# Mutations in a minibinder against a Thermoprotei methyltransferase domain protein

The target is the methyltransferase small domain-containing protein from Thermoprotei.

Target sequence: MEVYGVKIYIHPEVYAPSDDTYLLLESLSVPRNAKFLDMGSGTGIVGIYAALHGASFVISIDVNTKASLITQCNAYLNGVPNIVNSVNASLFETLRKKLRFDIIAFNPPYLPVKDKGLLERAWSGGKSGRKIIDRFLNNVSNYLKDNGTLFLVQSSLSNPDKTMKFLRGQGFKTEIVRSKRFFFEEILVIKAYRRS

Starting binder sequence: MNRLERIFREASDLGKELIQALKDGEMTLEEVEERTGEINEEYQQRILEAADEDGEDEEEAEDMVELIPMLAAAILRRARSIAEAQAQ

All structures and outcomes here are computed predictions, and none has been checked by experiment.

Variant 1. R9W changes an arginine in binder helix 1 that hydrogen-bonds to target S68 and S86, including the S86 backbone, and rests against L69. When R9W is applied, predicted contact with the target weakens sharply. The variant has no reliable bound pose. A rigid indole probably cannot replace the reach and multiple hydrogen-bond donors of arginine.

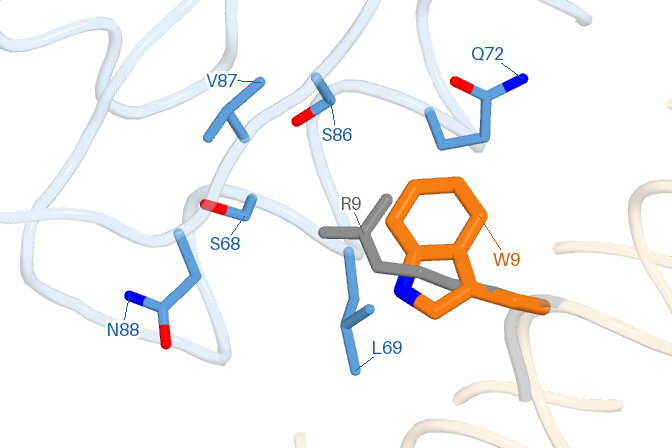
R9W beside target S68, L69 and S86, with the old side chain gray, the new one orange and target residues blue. In every panel, a dashed line is a polar contact in that particular model; the text counts only contacts that most of the models share.

Variant 2. E5R reverses the charge of a helix 1 glutamate that only grazes target T65, S68, L69 and N88. The predicted effect on affinity is strongly detrimental. No dependable complex emerges, which such light contacts do not explain. One possibility is that a second positive charge, a turn away from binder R9, disturbs that residue's hydrogen bonds.

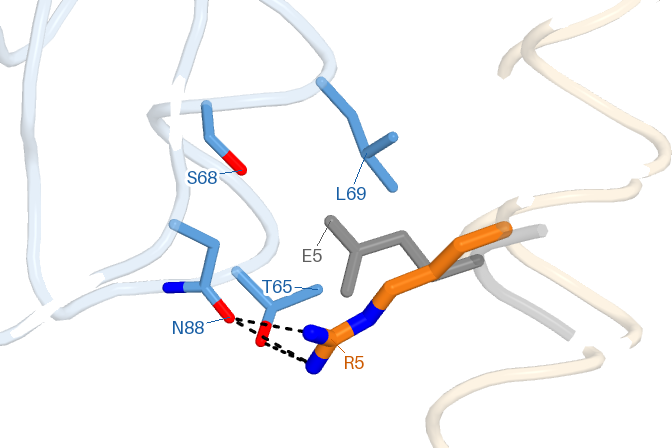
E5R with target T65, S68, L69 and N88.

Variant 3. A74V enlarges a helix 3 alanine lying just within reach of target Y9, C73, Y76 and L77. If the binder takes on A74V, its engagement with the target will likely be severely impaired. The binder can no longer be placed with confidence. The alanine seems to occupy a tight space where extra bulk holds the surfaces apart.

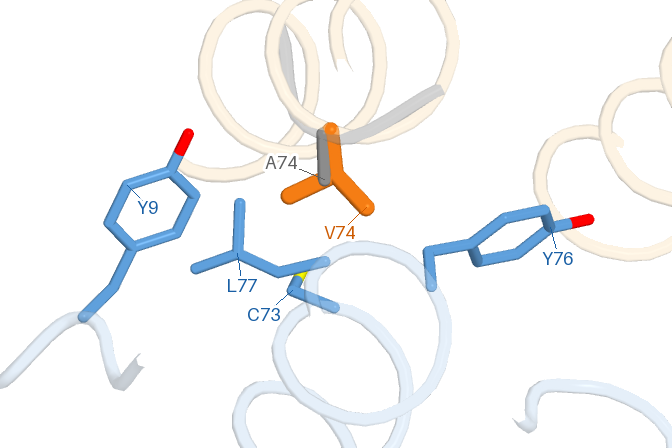
A74V, laid onto the earlier design's pose, with target Y9, C73, Y76 and L77.

Variant 4. L67M replaces a helix 3 leucine that sits against target L69 and I70. For this variant, predicted binding stays about the same. Methionine keeps both contacts and adds target K66, while binder R9 loses its packing with L69 and binder M70 with C73. A flexible hydrophobic chain appears to serve about as well as leucine, and the template keeps L67.

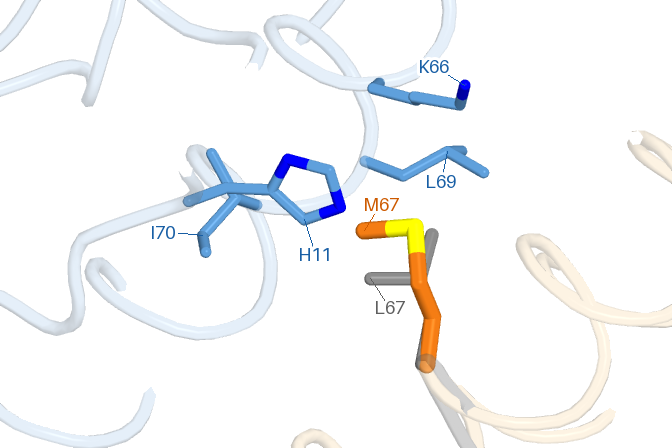
L67M with target K66, L69 and I70.

Variant 5. L67V shortens the same leucine over target L69 and I70. With L67V applied, modelled contact with the target weakens greatly. No convincing pose is found. Since leucine and methionine both fit, the position probably needs length as well as hydrophobicity. Valine also branches close to the backbone, which suits a helix less well.

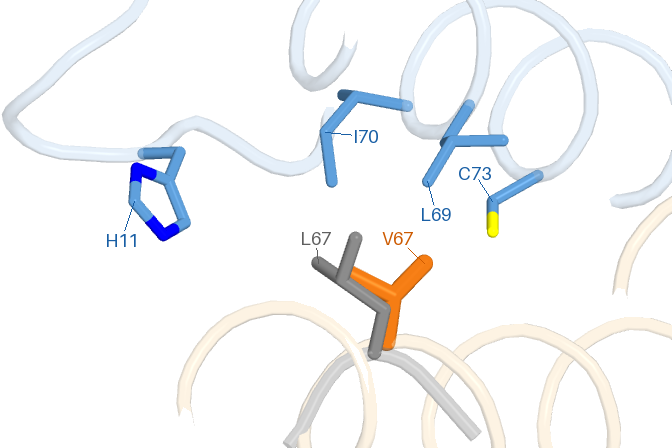
L67V with target L69, I70 and C73.

Variant 6. R78H changes a helix 3 arginine that packs against target G79. The expected effect on affinity is strongly beneficial. Histidine lies against target Y76 and P81 as well as G79, and elsewhere binder F8 gains contact with C73 and binder A74 with Y76. A compact ring probably fits between the tyrosine and the loop better than a long charged chain, letting both helices settle closer. This variant becomes the template.

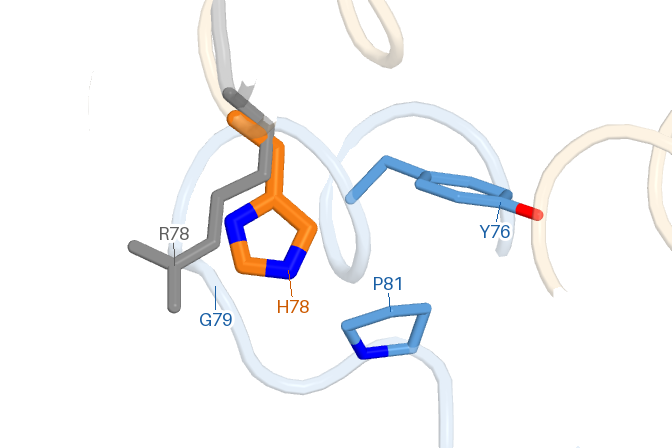
R78H with target Y76, G79 and P81.

Variant 7. I19M alters a helix 1 isoleucine at the fringe of target Y76. If the binder takes on I19M, its engagement will likely be preserved. Methionine also only skims the tyrosine, and binder R77 now lies near the like-charged target K7. The position seems too peripheral for this swap to matter, and the template is unchanged.

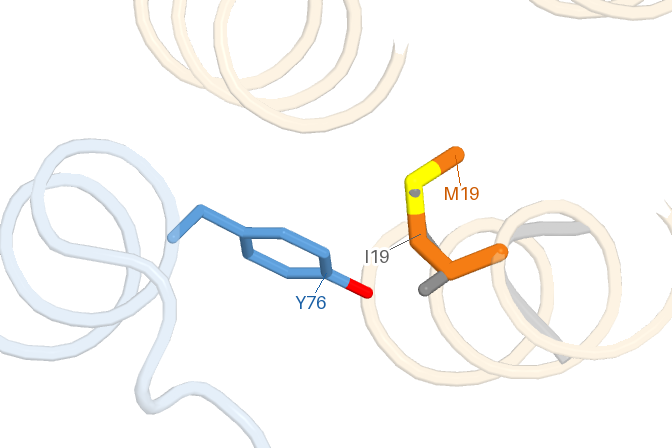
I19M with target Y76.

Variant 8. M70G removes a helix 3 side chain that lies against target Y9 and C73. For M70G, predicted binding deteriorates markedly. Glycine hardly reaches either residue, binder F8 and A74 lose their packing with C73, and binder H78 loses it with Y76. The likely cause is a gap in the hydrophobic interface, perhaps compounded by glycine loosening the helix.

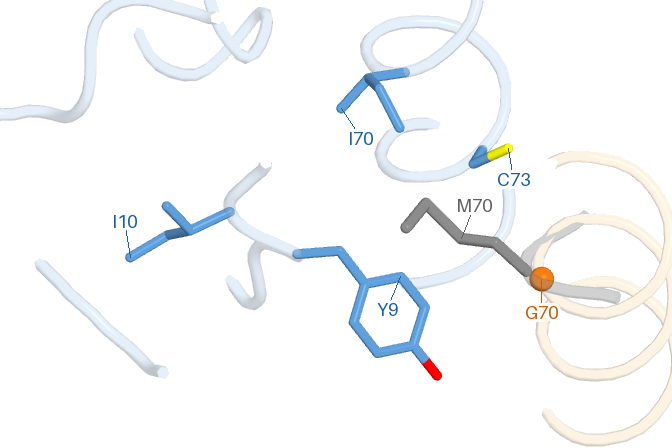
M70G with target Y9, I70 and C73.

Variant 9. E5Q neutralizes the glutamate that brushes target T65, S68, L69 and N88. When E5Q is applied, contact with the target should weaken substantially. Glutamine packs against T65 and hydrogen-bonds to N88, but binder F8 slips from C73 and binder R9 from L69. Both E5R and E5Q remove the negative charge, which suggests that it matters, possibly by holding binder R9 in position.

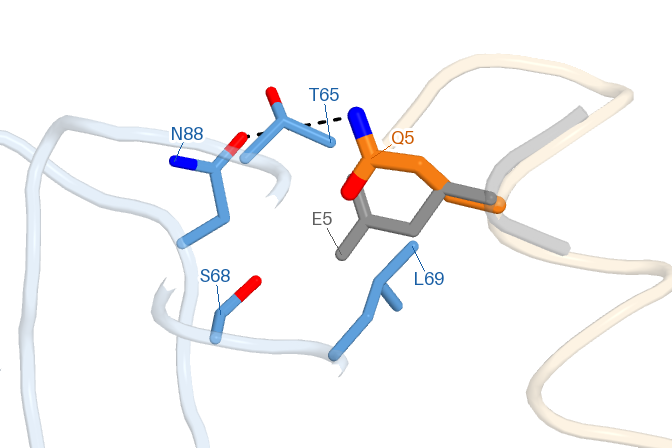
E5Q with target T65, S68, L69 and N88.

Variant 10. R77V replaces a helix 3 arginine that leans on target L77. The predicted effect on affinity is beneficial. Valine packs against the same leucine, so the contacts alone do not explain the gain. A small nonpolar group may be a better neighbor for leucine, and it removes a positive charge that can approach target K7. The template now carries R78H+R77V.

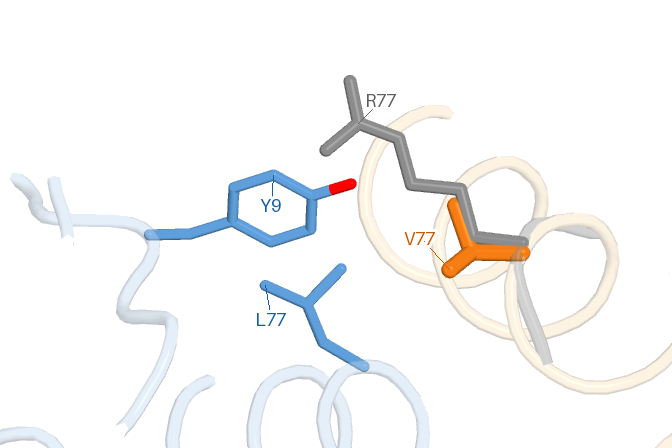
R77V with target Y9 and L77.

Variant 11. I75M changes a helix 3 isoleucine resting on target Y76. With I75M in the binder, engagement will likely be maintained. Methionine covers the same ring, which apparently accepts either hydrophobic shape. The template keeps I75.

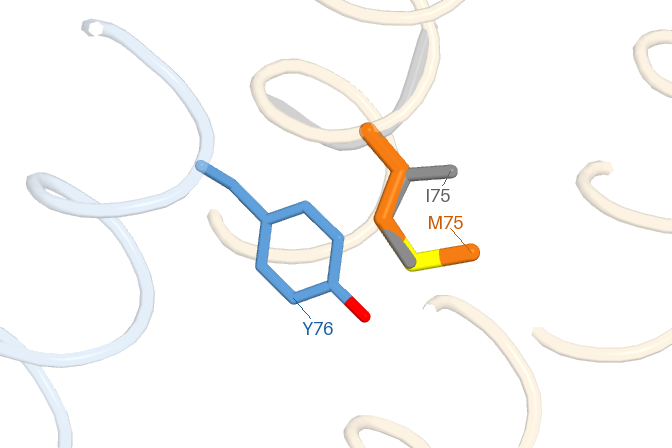
I75M with target Y76.

Variant 12. L71I rearranges the branching of a helix 3 leucine that contacts target C73 and Y76. For this variant, binding probably persists unchanged. Isoleucine retains both partners, presumably because it supplies the same nonpolar volume. The template keeps L71.

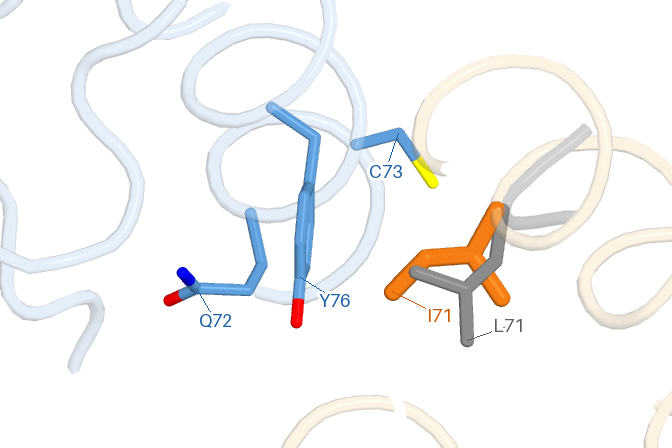
L71I with target Q72, C73 and Y76.

Variant 13. A73T adds a hydroxyl and a methyl group to a helix 3 alanine that scarcely meets target Y9. When A73T is applied, contact with the target should stay much as it is. Threonine remains at the margin of Y9. Unlike neighboring binder A74, this position seems to have room to spare. The mutation is not carried forward.

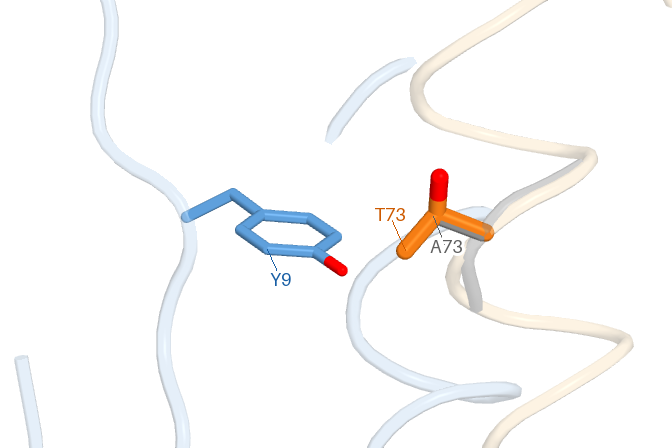
A73T with target Y9.

Variant 14. D63K reverses the charge of a helix 3 aspartate that packs and forms a salt bridge with target K66, while sitting near the like-charged E13. No appreciable effect on affinity is expected. Lysine forms a salt bridge with E13 instead and packs against both residues. With opposite target charges on either side, one pairing probably just substitutes for the other. The template keeps D63.

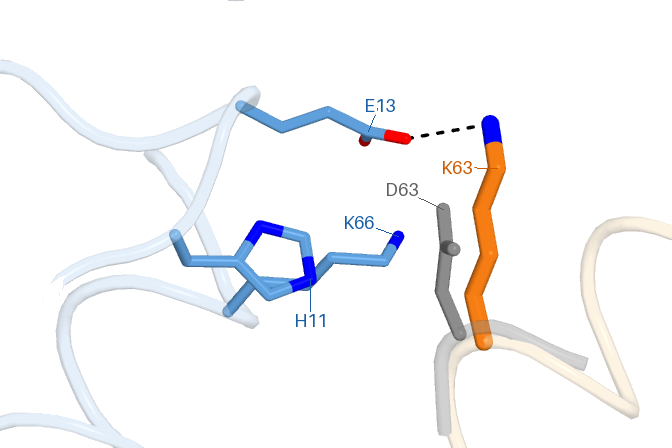
D63K with target H11, E13 and K66.

Variant 15. A74Y puts an aromatic ring in place of the alanine, which in the current template nestles against target C73, Y76 and L77. If the binder takes on A74Y, its engagement will likely be badly impaired. Tyrosine keeps those contacts and reaches target Y9, but binder K16 loses its packing with P81, binder V77 loses it with L77, and the salt bridge from binder E60 to K66 breaks. As with valine, added bulk probably wedges the surfaces apart.

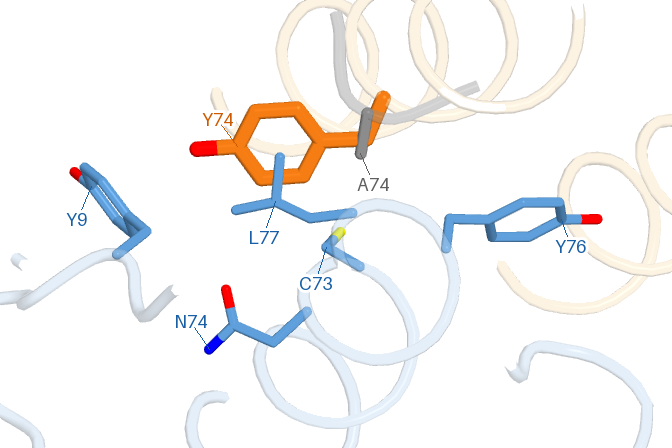
A74Y with target Y9, C73, Y76 and L77.

Variant 16. D63T places a neutral side chain where aspartate pairs with target K66 and sits close to E13. For D63T, predicted binding is essentially unchanged. Threonine hydrogen-bonds to E13 and still packs against K66. Acidic, basic and neutral residues fare alike here, suggesting that no particular charge is needed. The template again keeps D63.

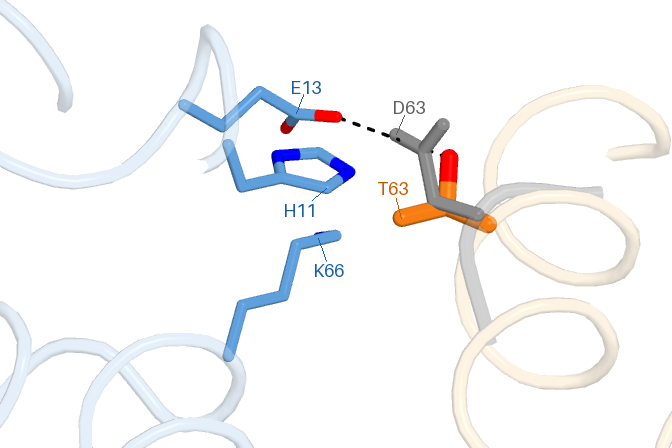
D63T with target H11, E13 and K66.

Variant 17. A73N gives an amide to the alanine at the edge of target Y9. With A73N applied, contact with the target should remain about the same. Asparagine hydrogen-bonds to Y9, and binder M70 gains contact with target I70. A hydrogen bond at the rim may do little more than replace one with water. The template keeps A73.

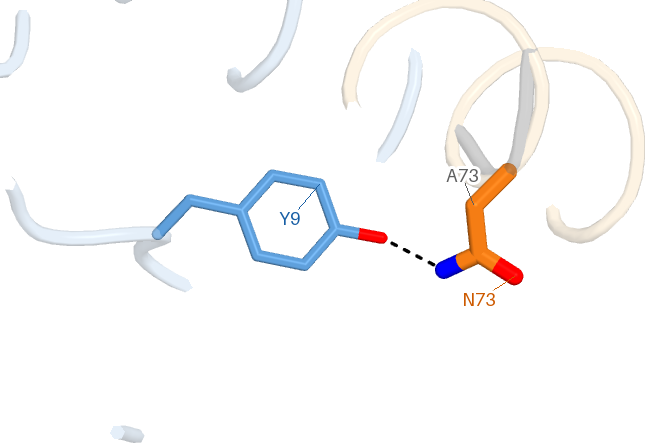
A73N with target Y9.

The best design overall is the starting binder with R78H+R77V. It is predicted to bind far better than the start, and its interface is modelled with confidence.

Final binder sequence: MNRLERIFREASDLGKELIQALKDGEMTLEEVEERTGEINEEYQQRILEAADEDGEDEEEAEDMVELIPMLAAAILVHARSIAEAQAQ

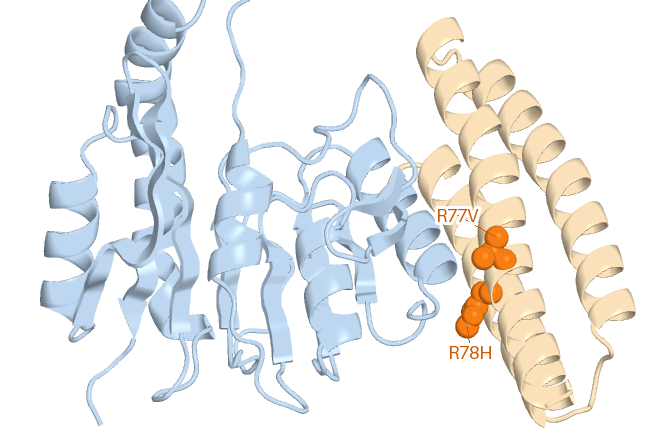
The final complex, with the target pale blue, the binder pale orange and the side chains that differ from the start as orange spheres.

The predictions favor a binder that covers the target helix bearing L69, I70, C73, Y76 and L77 with closely fitted nonpolar side chains. Binder F8, M64, L67, M70, L71, A74 and I75 supply this surface. Position 67 suits leucine or methionine, and position 70 benefits from methionine's reach to target Y9 and C73. Position 71 accepts leucine or isoleucine, and position 75 isoleucine or methionine. Position 74 does best as alanine. Farther along helix 3, valine is favored over arginine at 77, against target L77, and histidine over arginine at 78, against target Y76, G79 and P81.

On helix 1, the predictions favor keeping R9 for its hydrogen bonds to target S68 and S86, with the acidic E5 nearby. Binder S12 and K16 add hydrogen bonds involving backbone atoms at target Y76 and P81, though neither was varied. Binder positions 19, 63 and 73 tolerate the substitutions tried, with no predicted gain even from a new salt bridge or hydrogen bond. The changes to avoid are enlarging A74, shortening L67, stripping the M70 side chain, putting a bulky ring in place of R9 and removing the negative charge of E5.